Student: The target is a bacterial carrier domain-containing protein: MTKDDVFAAVKEVILDTLPDLDASLVTPERSLSELGANSVDRAEIVVSSMAALRVKASALELREAKNIGGLVDILHGKTEVRA

The starting antibody Fv, numbered sequentially along each chain, is: VH: QVQLQESGPGLVKPSETLSLTCTVSGGFSKVIIYYLGWIRQPPGKGLEWIGSIDHSRRTYYNPSLKSRVTISVDTSKNQFSLKMNSMTAADTAVYYCARGRLYYPNGTLDVASLMIGYWGQGTLVTVSS VL: QSALTQPPSVSGAPGQRVAISCTGSSANSEAGNVRHWYQQLPRTAPKLLIYGNTRRRSGVPDRFSGSQSGTSASLVITGLQPEDEADYFCQSYDDSVFYWVFGTGTKVTVL

Folding the sequences together gives this model.
Amino acid sequence: MTKDDVFAAVKEVILDTLPDLDASLVTPERSLSELGANSVDRAEIVVSSMAALRVKASALELREAKNIGGLVDILHGKTEVRA
Amino acid sequence: QVQLQESGPGLVKPSETLSLTCTVSGGFSKVIIYYLGWIRQPPGKGLEWIGSIDHSRRTYYNPSLKSRVTISVDTSKNQFSLKMNSMTAADTAVYYCARGRLYYPNGTLDVASLMIGYWGQGTLVTVSS
Amino acid sequence: QSALTQPPSVSGAPGQRVAISCTGSSANSEAGNVRHWYQQLPRTAPKLLIYGNTRRRSGVPDRFSGSQSGTSASLVITGLQPEDEADYFCQSYDDSVFYWVFGTGTKVTVL
């Protein structure tokens, strides 16, 4: 999977979780909290993204993600190991 | 974002076949598991699941309707369709297309539910002479 | 096929609390016990309100909450507002046969 494919999957999960969000605001530079995700929303987005991509990442690894781009980088790395 | 829109005739004669199409703007994801479904609602009544088709084109049908229903996908047109044979007045309803996605309540892949994040606006189908 | 039972109607005055039950039939599995809730405003399509028993979709006010115990679930609206007048449906998924299972629906009336 390309990083762009992973970003597209994560973006779809974000928009499913935050349905009133303008899709153009979902960029790698933004954090989930800046988009209005509370702690429950963020946990759901992360879990649903792992499920959609069929990858696993630990809570410790995911804690290092500071924004959407960081989350995508971690998950993309997991798709490469799996392959 | 994904948006769904039903199209098809609003009037069907008794015993004829209903044919509806749902257009999925933005197309179909190649990377996530989704289910495309048809749901109907008779006026003033509840929601009835008709059937669904998954990303691998397996179909699932409400047993009470299974003998009359076919659901198919045309990925080149970003569409999926419902055909329902032998329509009667009891089939008069608003018909919705919808997209469901798996939800994992435990944060693991072992247990999966389906939630319906996207609905079309609905189209009224009346079965009348 | 299994069905989820809801009361046909509940009512309350503005500012009051209403609760809508959703009880399952024979499909007693962990996946089948998860409830999602939809709000259907007059003459509109349903929209997802609560998912995973308790989680509000983004943009849903805090006055909406959900809970689940065994085969029973509940949607609660506190501080009832006139715009909450709608039909509410619960939904589950029978993962053994891949069926979408809806509740019977509840009309909420604001007095």
């Amino acid at each position: 999977m390309t990083k762009d494919d992973v970003f597209a999957a994560v973006k779809e999960v974000i928009l499913d979780t935050l349905p009133d969000l303008d899709a153009s605001l979902v960029t790698p530079e933004r954090s989930l909290s800046e988009l209005g995700a509370n702690s429950v929303d963020r946990a759901e987005i992360v879990v649903s993204s792992m499920a959609a991509l069929r990858v696993k990442a630990s809570a410790l690894e995911l804690r290092e993600a500071k924004n959407i781009g960081g989350l995508v980088d971690i998950l993309h790395g997991k798709t490469e190991v799996r392959a | 974002q994904v948006q769904l829109q039903e199209s098809g005739p609003g009037l069907v004669k008794p015993s004829e076949t209903l044919s509806l199409t749902c257009t999925v703007s933005g197309g179909f994801s190649k990377v996530i598991i989704y289910y495309l479904g048809w749901i109907r609602q008779p006026p003033g009544k509840g929601l009835e699941w008709i059937g669904s088709i998954d990303h691998s084109r397996r179909t699932y049908y409400n047993p009470s309707l299974k003998s009359r229903v076919t659901i198919s996908v045309d990925t080149s047109k970003n569409q999926f369709s419902l055909k329902m044979n032998s329509m009667t007045a009891a089939d008069t309803a608003v018909y919705y297309c919808a997209r469901g996605r798996l939800y994992y309540p435990n944060g693991t892949l072992d247990v999966a539910s389906l939630m319906i994040g996207y609905w079309g606006q609905g189209t009224l189908v009346t079965v009348s002479s | 096929q299994s069905a989820l039972t809801q009361p046909p109607s509940v009512s309350g005055a503005p500012g009051q609390r209403v609760a809508i039950s959703c009880t399952g039939s024979s499909a007693n599995s962990e996946a089948g016990n998860v409830r999602h809730w939809y709000q259907q405003l007059p003459r509109t399509a349903p929209k997802l309100l609560i998912y995973g028993n308790t989680r509000r979709r983004s943009g849903v006010p805090d006055r909406f909450s959900g809970s689940q115990s065994g085969t029973s679930a509940s949607l609660v609206i506190t501080g009832l507002q006139p715009e909450d007048e709608a039909d509410y449906f619960c939904q589950s998924y029978d993962d053994s046969v891949f069926y979408w299972v809806f509740g019977t629906g509840t009309k909420v009336t604001v007095l």

Tutor: All the structures and binding effects we discuss are inferred by computation, not observed.

Student: What does heavy-chain G107L do?

Tutor: Predicted binding is stronger. This CDR-H3 glycine only grazes target V47, whereas leucine rests against A43 and E44 on a target helix. Adding a nonpolar side chain where there was none probably buries more surface. Heavy-chain H55 also gains a hydrogen bond to target R54, and light-chain S58 reaches target P19. This mutant becomes the parent sequence.

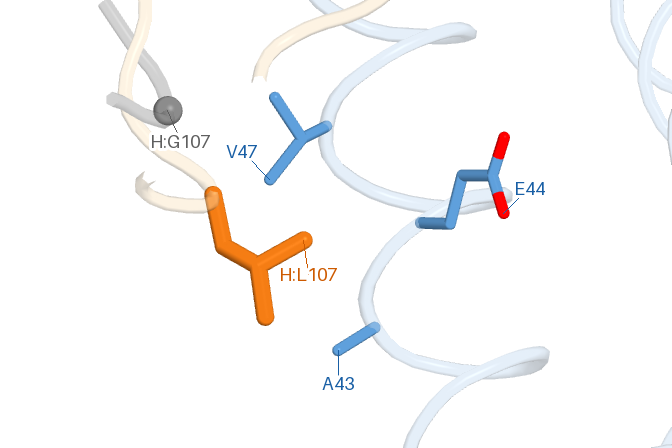
Heavy-chain G107L near target A43, E44 and V47, with the old residue gray, the new one orange and the target's residues blue. Here and below, any dashes link polar atoms that lie close in one sampled model; the text goes by what most predictions agree on, which may be fewer bonds.

Student: How about light-chain Y51W with light-chain R57K?

Tutor: Predicted binding is much weaker. In the parent sequence, framework Y51 lies against target E44 and hydrogen-bonds to it, while R57 in CDR-L2 leans on target P19. The mutant cannot be placed reliably on the target. Tryptophan is bulkier and lacks the hydroxyl, and lysine lacks arginine's flat end, so either could be responsible.

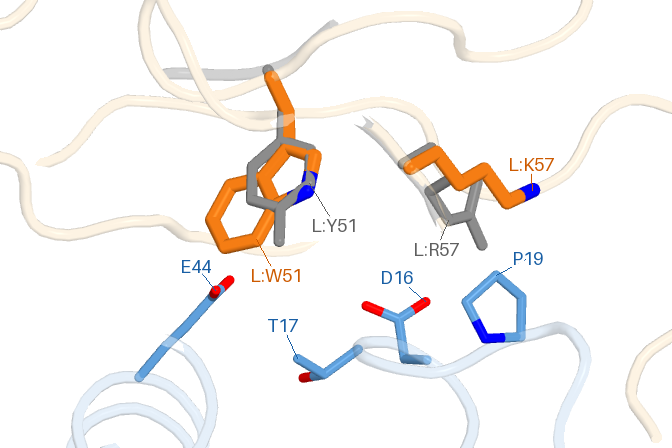
Light-chain Y51W and R57K overlaid on the parent's pose, with target D16, T17, P19 and E44.

Student: And heavy-chain I32S with light-chain Y51H?

Tutor: The pair is predicted to be harmless, with no clear gain. Histidine keeps the hydrogen bond to target E44, though it loses tyrosine's packing. In CDR-H1, serine touches target A52 where isoleucine touched E12. Other contacts are traded: heavy-chain R101 loses its salt bridge to target E44, while heavy-chain R99 gains contact with target E12. The changes may cancel, and the parent sequence stays.

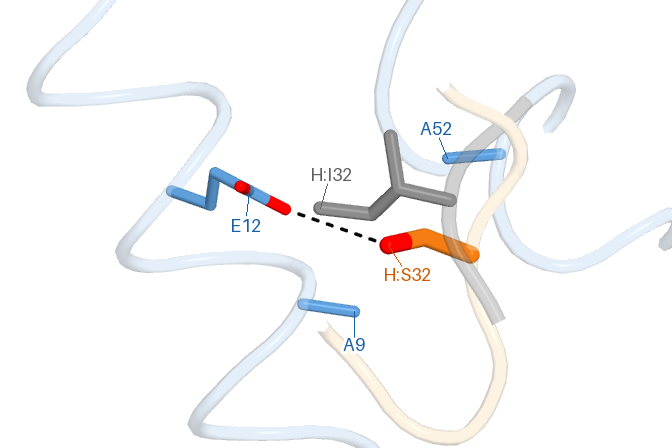
Heavy-chain I32S with target A9, E12 and A52.

Student: What happens with heavy-chain Y104L alone?

Tutor: It is predicted to be very harmful. This CDR-H3 tyrosine covers target V47 and A51, a nonpolar patch on a helix. With leucine, the modelled complex becomes uncertain. Hydrophobicity alone seems insufficient, perhaps because the patch suits the reach and flat face of the ring.

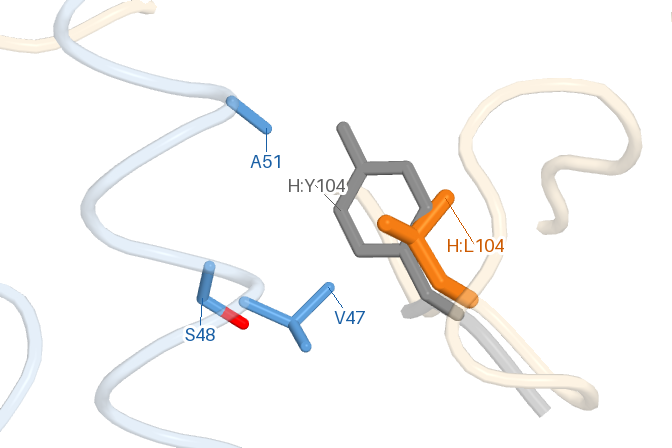
Heavy-chain Y104L superimposed on the parent's pose, beside target V47, S48 and A51.

Student: What about heavy-chain Y104R together with heavy-chain M115E?

Tutor: Predicted binding is far weaker, and no dependable arrangement emerges. Arginine would bring a charge to the nonpolar patch that Y104 covers. M115, also in CDR-H3, just brushes target D16, so glutamate would put one acid near another. Both are plausible costs, and this mutant cannot separate them.

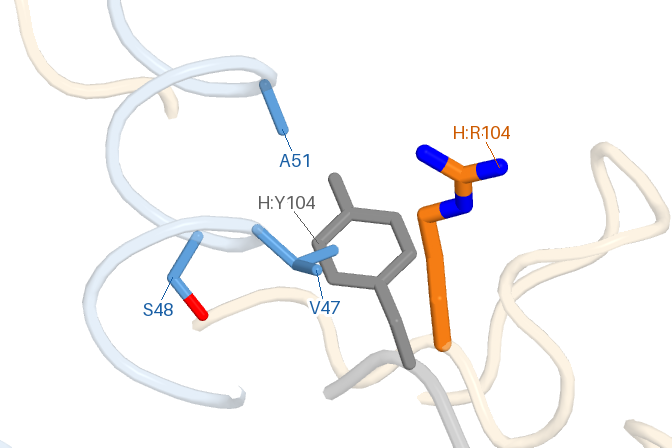
Heavy-chain Y104R laid onto the parent's pose, with target V47, S48 and A51.

Student: Suppose the heavy chain takes R101G and Y103D?

Tutor: That combination is predicted to be severely harmful. R101 in CDR-H3 forms salt bridges with target D16 and E44 and hydrogen bonds with T17 and S48, none of which a glycine can replace with a side chain. Y103 lies against target E44, which aspartate would probably repel. The mutant has no trustworthy pose, so these explanations rest on the parent's contacts.

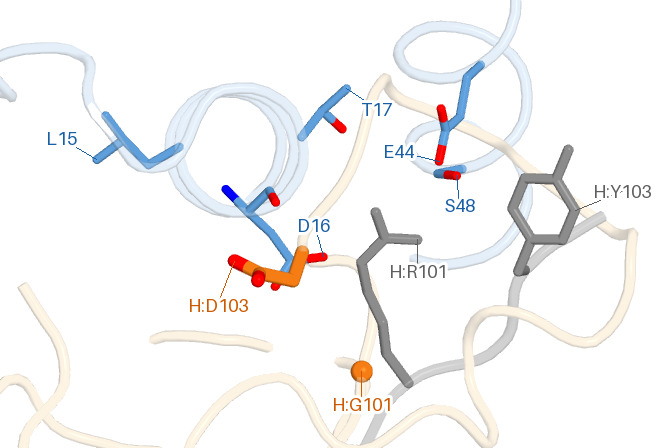
Heavy-chain R101G and Y103D overlaid on the parent's pose, among target L15, D16, T17, E44 and S48.

Student: How does heavy-chain Y104W fare with light-chain S58A?

Tutor: Predicted binding is much weaker, with the antibody's placement unresolved. Tryptophan keeps an aromatic ring for target V47 and A51, but may be too wide. In CDR-L2, alanine removes the hydroxyl from a serine that touches target P19. Since both change together, we cannot blame tryptophan alone.

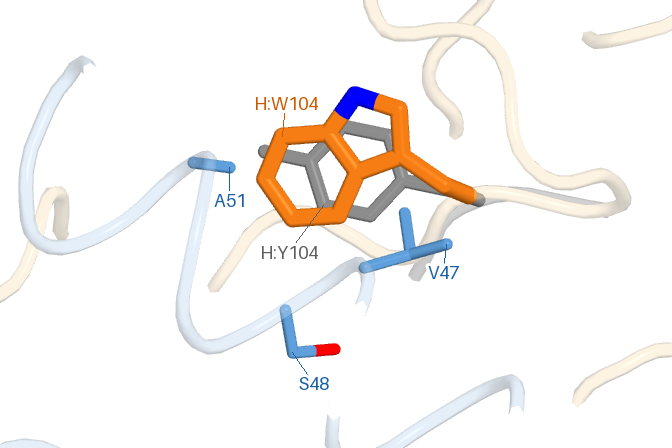
Heavy-chain Y104W beside target V47, S48 and A51.

Student: What of heavy-chain I33W plus light-chain R55T?

Tutor: These are predicted to be very harmful together. Light-chain R55 in CDR-L2 rests on target V40 and forms salt bridges with D41 and E44. Threonine has neither the length nor the charge for that. Heavy-chain I33 in CDR-H1 only skims target A51 and R54, and tryptophan might crowd them. No reliable complex is available to tell which matters more.

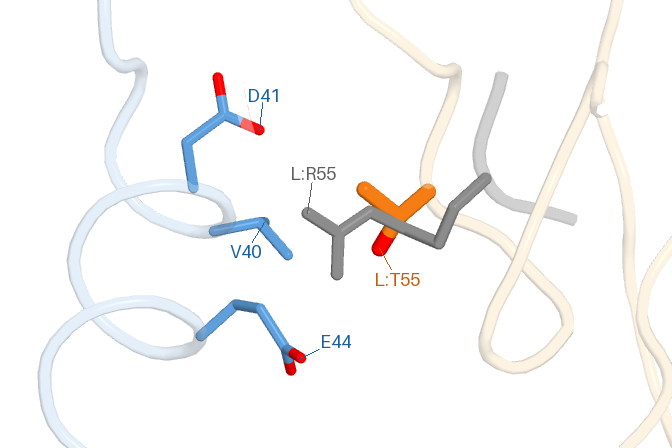
Light-chain R55T with target V40, D41 and E44.

Student: Does heavy-chain R101H change much?

Tutor: Yes, predicted binding is far weaker, and the pose is left in doubt. Histidine can form hydrogen bonds, but it is shorter and mostly uncharged at neutral pH. It probably cannot link target D16 and E44 as arginine does. This single mutation shows that the prediction depends on R101 itself.

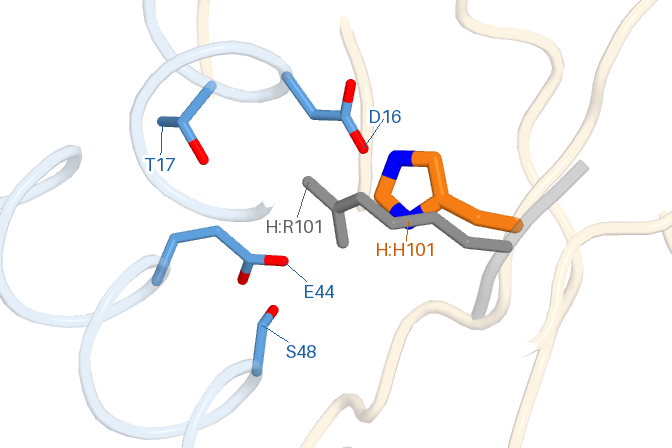
Heavy-chain R101H with target D16, T17, E44 and S48.

Student: And heavy-chain Y104R by itself?

Tutor: Predicted binding is plainly weaker. Again there is no convincing fit, suggesting that a flexible, charged chain is a poor substitute for tyrosine over target V47 and A51. The drop is smaller than with heavy-chain M115E included, so the glutamate may add harm, though both structures are uncertain.

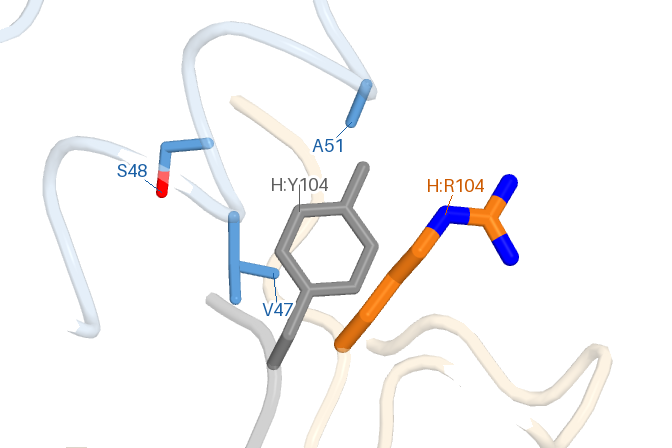
Heavy-chain Y104R beside target V47, S48 and A51.

Student: What comes of heavy-chain I32V with light-chain W100I?

Tutor: The pair is predicted to be helpful. Valine keeps isoleucine's contact with target E12 and adds A9, and nearby heavy-chain Y34 gains a hydrogen bond to target E12. The smaller side chain may let CDR-H1 settle differently against that helix. Light-chain position 100, in CDR-L3, has no lasting target contact before or after, so any effect there is presumably indirect. Neither earns the credit alone, and both enter the parent sequence.

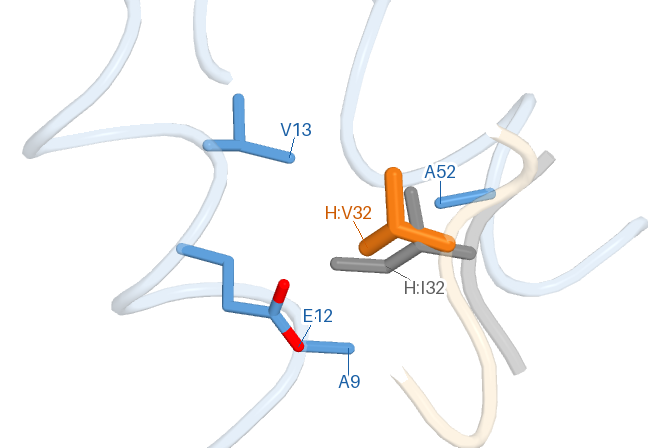
Heavy-chain I32V with target A9, E12, V13 and A52.

Student: How about heavy-chain Y103P and light-chain Y51N?

Tutor: Predicted binding becomes much weaker, without a credible pose. Both tyrosines lie against target E44, and the light-chain one also hydrogen-bonds to it. Proline removes an aromatic ring and constrains the CDR-H3 backbone, while asparagine may be too short to keep the hydrogen bond. Either could unsettle the contacts around that glutamate.

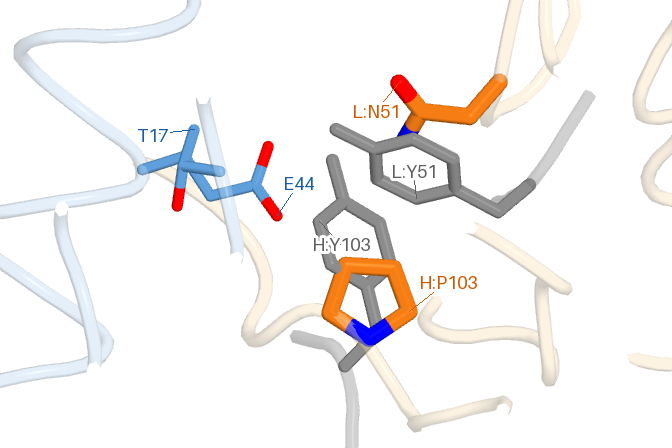
Light-chain Y51N and heavy-chain Y103P superimposed on the parent's pose, with target T17 and E44.

Student: What do heavy-chain S29H and T108W do?

Tutor: They are predicted to be strongly harmful as a pair. S29 in CDR-H1 hydrogen-bonds to target E12, and T108 in CDR-H3 hardly reaches target V47. Both replacements are much larger, so crowding is possible, but the mutant's placement is too uncertain to locate a clash.

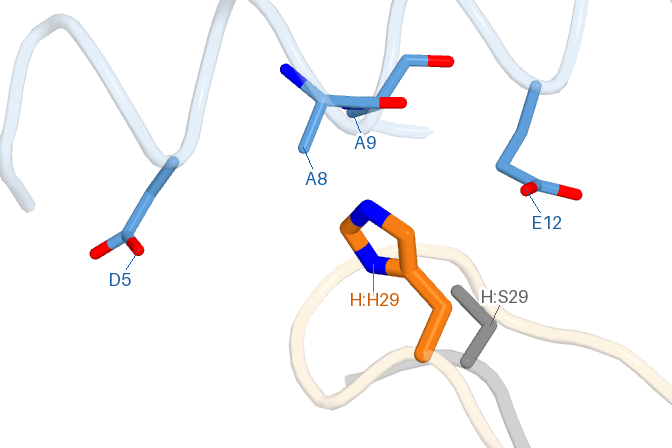
Heavy-chain S29H near target D5, A8, A9 and E12.

Student: What if heavy-chain V32I restores the isoleucine?

Tutor: Predicted binding is about unchanged. Isoleucine touches target A52 instead of A9 and E12. Heavy-chain S29 loses its hydrogen bond to target E12, while heavy-chain I33 gains contact with target V13 and A52. CDR-H1 seems to accommodate either residue, so valine alone is unlikely to explain the earlier gain with light-chain W100I. The parent sequence keeps valine.

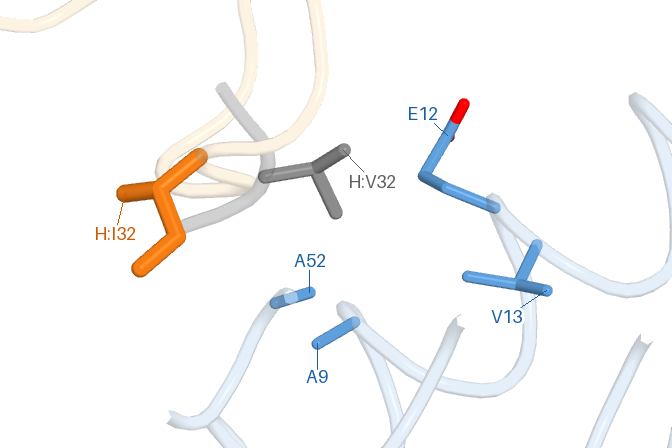
Heavy-chain V32I with target A9, E12, V13 and A52.

Student: And heavy-chain Y34R with heavy-chain M115V?

Tutor: Predicted binding is much stronger. In CDR-H1, tyrosine's hydrogen bond to target E12 gives way to arginine's salt bridges with both E12 and D16. These acids lie one helical turn apart, which suits a long, positive side chain. Heavy-chain V31, V32 and I33 gain contacts with target A52, V13 and A51, respectively.

There are losses too: heavy-chain R101 gives up its salt bridge to target D16 and hydrogen bond to S48, and light-chain Y51 no longer packs against target E44. Valine at 115 lacks even methionine's faint contact with target D16. The new salt bridges are the likeliest explanation, but neither mutation is tested alone. Both join the parent sequence.

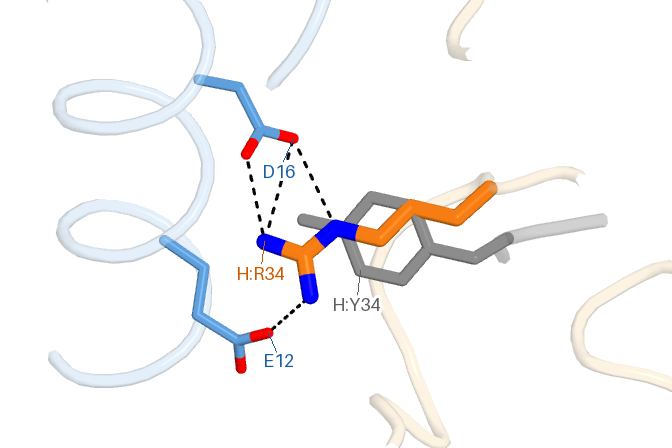
Heavy-chain Y34R with target E12 and D16.

Student: What does heavy-chain Y104G do?

Tutor: It is predicted to be very harmful. In the current parent sequence, the tyrosine covers target V47 and S48. Glycine removes that cover and may loosen the loop, and no well-defined complex results. As with leucine and arginine, the loss suggests that tyrosine's particular shape matters.

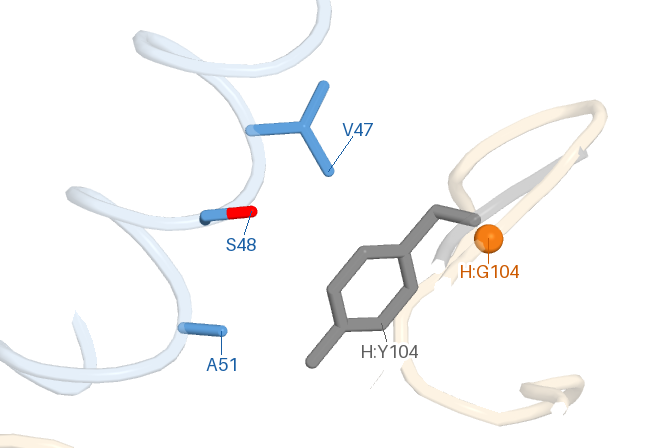
Heavy-chain Y104G laid onto the parent's pose, with target V47, S48 and A51.

Student: Which design is best overall?

Tutor: The one with heavy-chain I32V, Y34R, G107L and M115V, plus light-chain W100I. Its predicted binding is much stronger than the starting antibody's, and its interface is modelled with confidence.

Its sequence is: VH: QVQLQESGPGLVKPSETLSLTCTVSGGFSKVVIRYLGWIRQPPGKGLEWIGSIDHSRRTYYNPSLKSRVTISVDTSKNQFSLKMNSMTAADTAVYYCARGRLYYPNLTLDVASLVIGYWGQGTLVTVSS VL: QSALTQPPSVSGAPGQRVAISCTGSSANSEAGNVRHWYQQLPRTAPKLLIYGNTRRRSGVPDRFSGSQSGTSASLVITGLQPEDEADYFCQSYDDSVFYIVFGTGTKVTVL

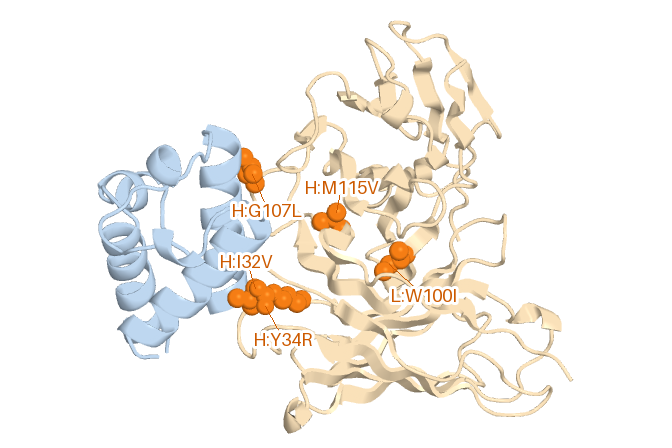
The whole final complex, with the target pale blue, the antibody pale orange and side chains that differ from the start as orange spheres.

Student: So what does this target want from a binder?

Tutor: The predictions favor long, positive side chains facing its acids. Heavy-chain R34 pairs with target E12 and D16, heavy-chain R99 with D16, heavy-chain R101 with E44, and light-chain R55 with D41. Target E44 also takes a hydrogen bond from light-chain position 51, where tyrosine or histidine can serve.

They also favor well-fitted packing along the helices: heavy-chain Y104 over target V47 and S48, heavy-chain Y103 against E44, heavy-chain L107 on A43 and E44, and heavy-chain L109 on A51. Modest nonpolar residues at heavy-chain 31 to 33 cover target A9, V13, A51 and A52, with some freedom at binder position 32. Light-chain R57 and S58 hold the edge at target P19 and D20.

The clearest things to avoid are replacing heavy-chain Y104 or R101. With less certainty, since the evidence comes from paired mutations, the predictions also disfavor shortening light-chain R55, placing acids near target D16 or E44, and adding bulky rings at the edges of the interface.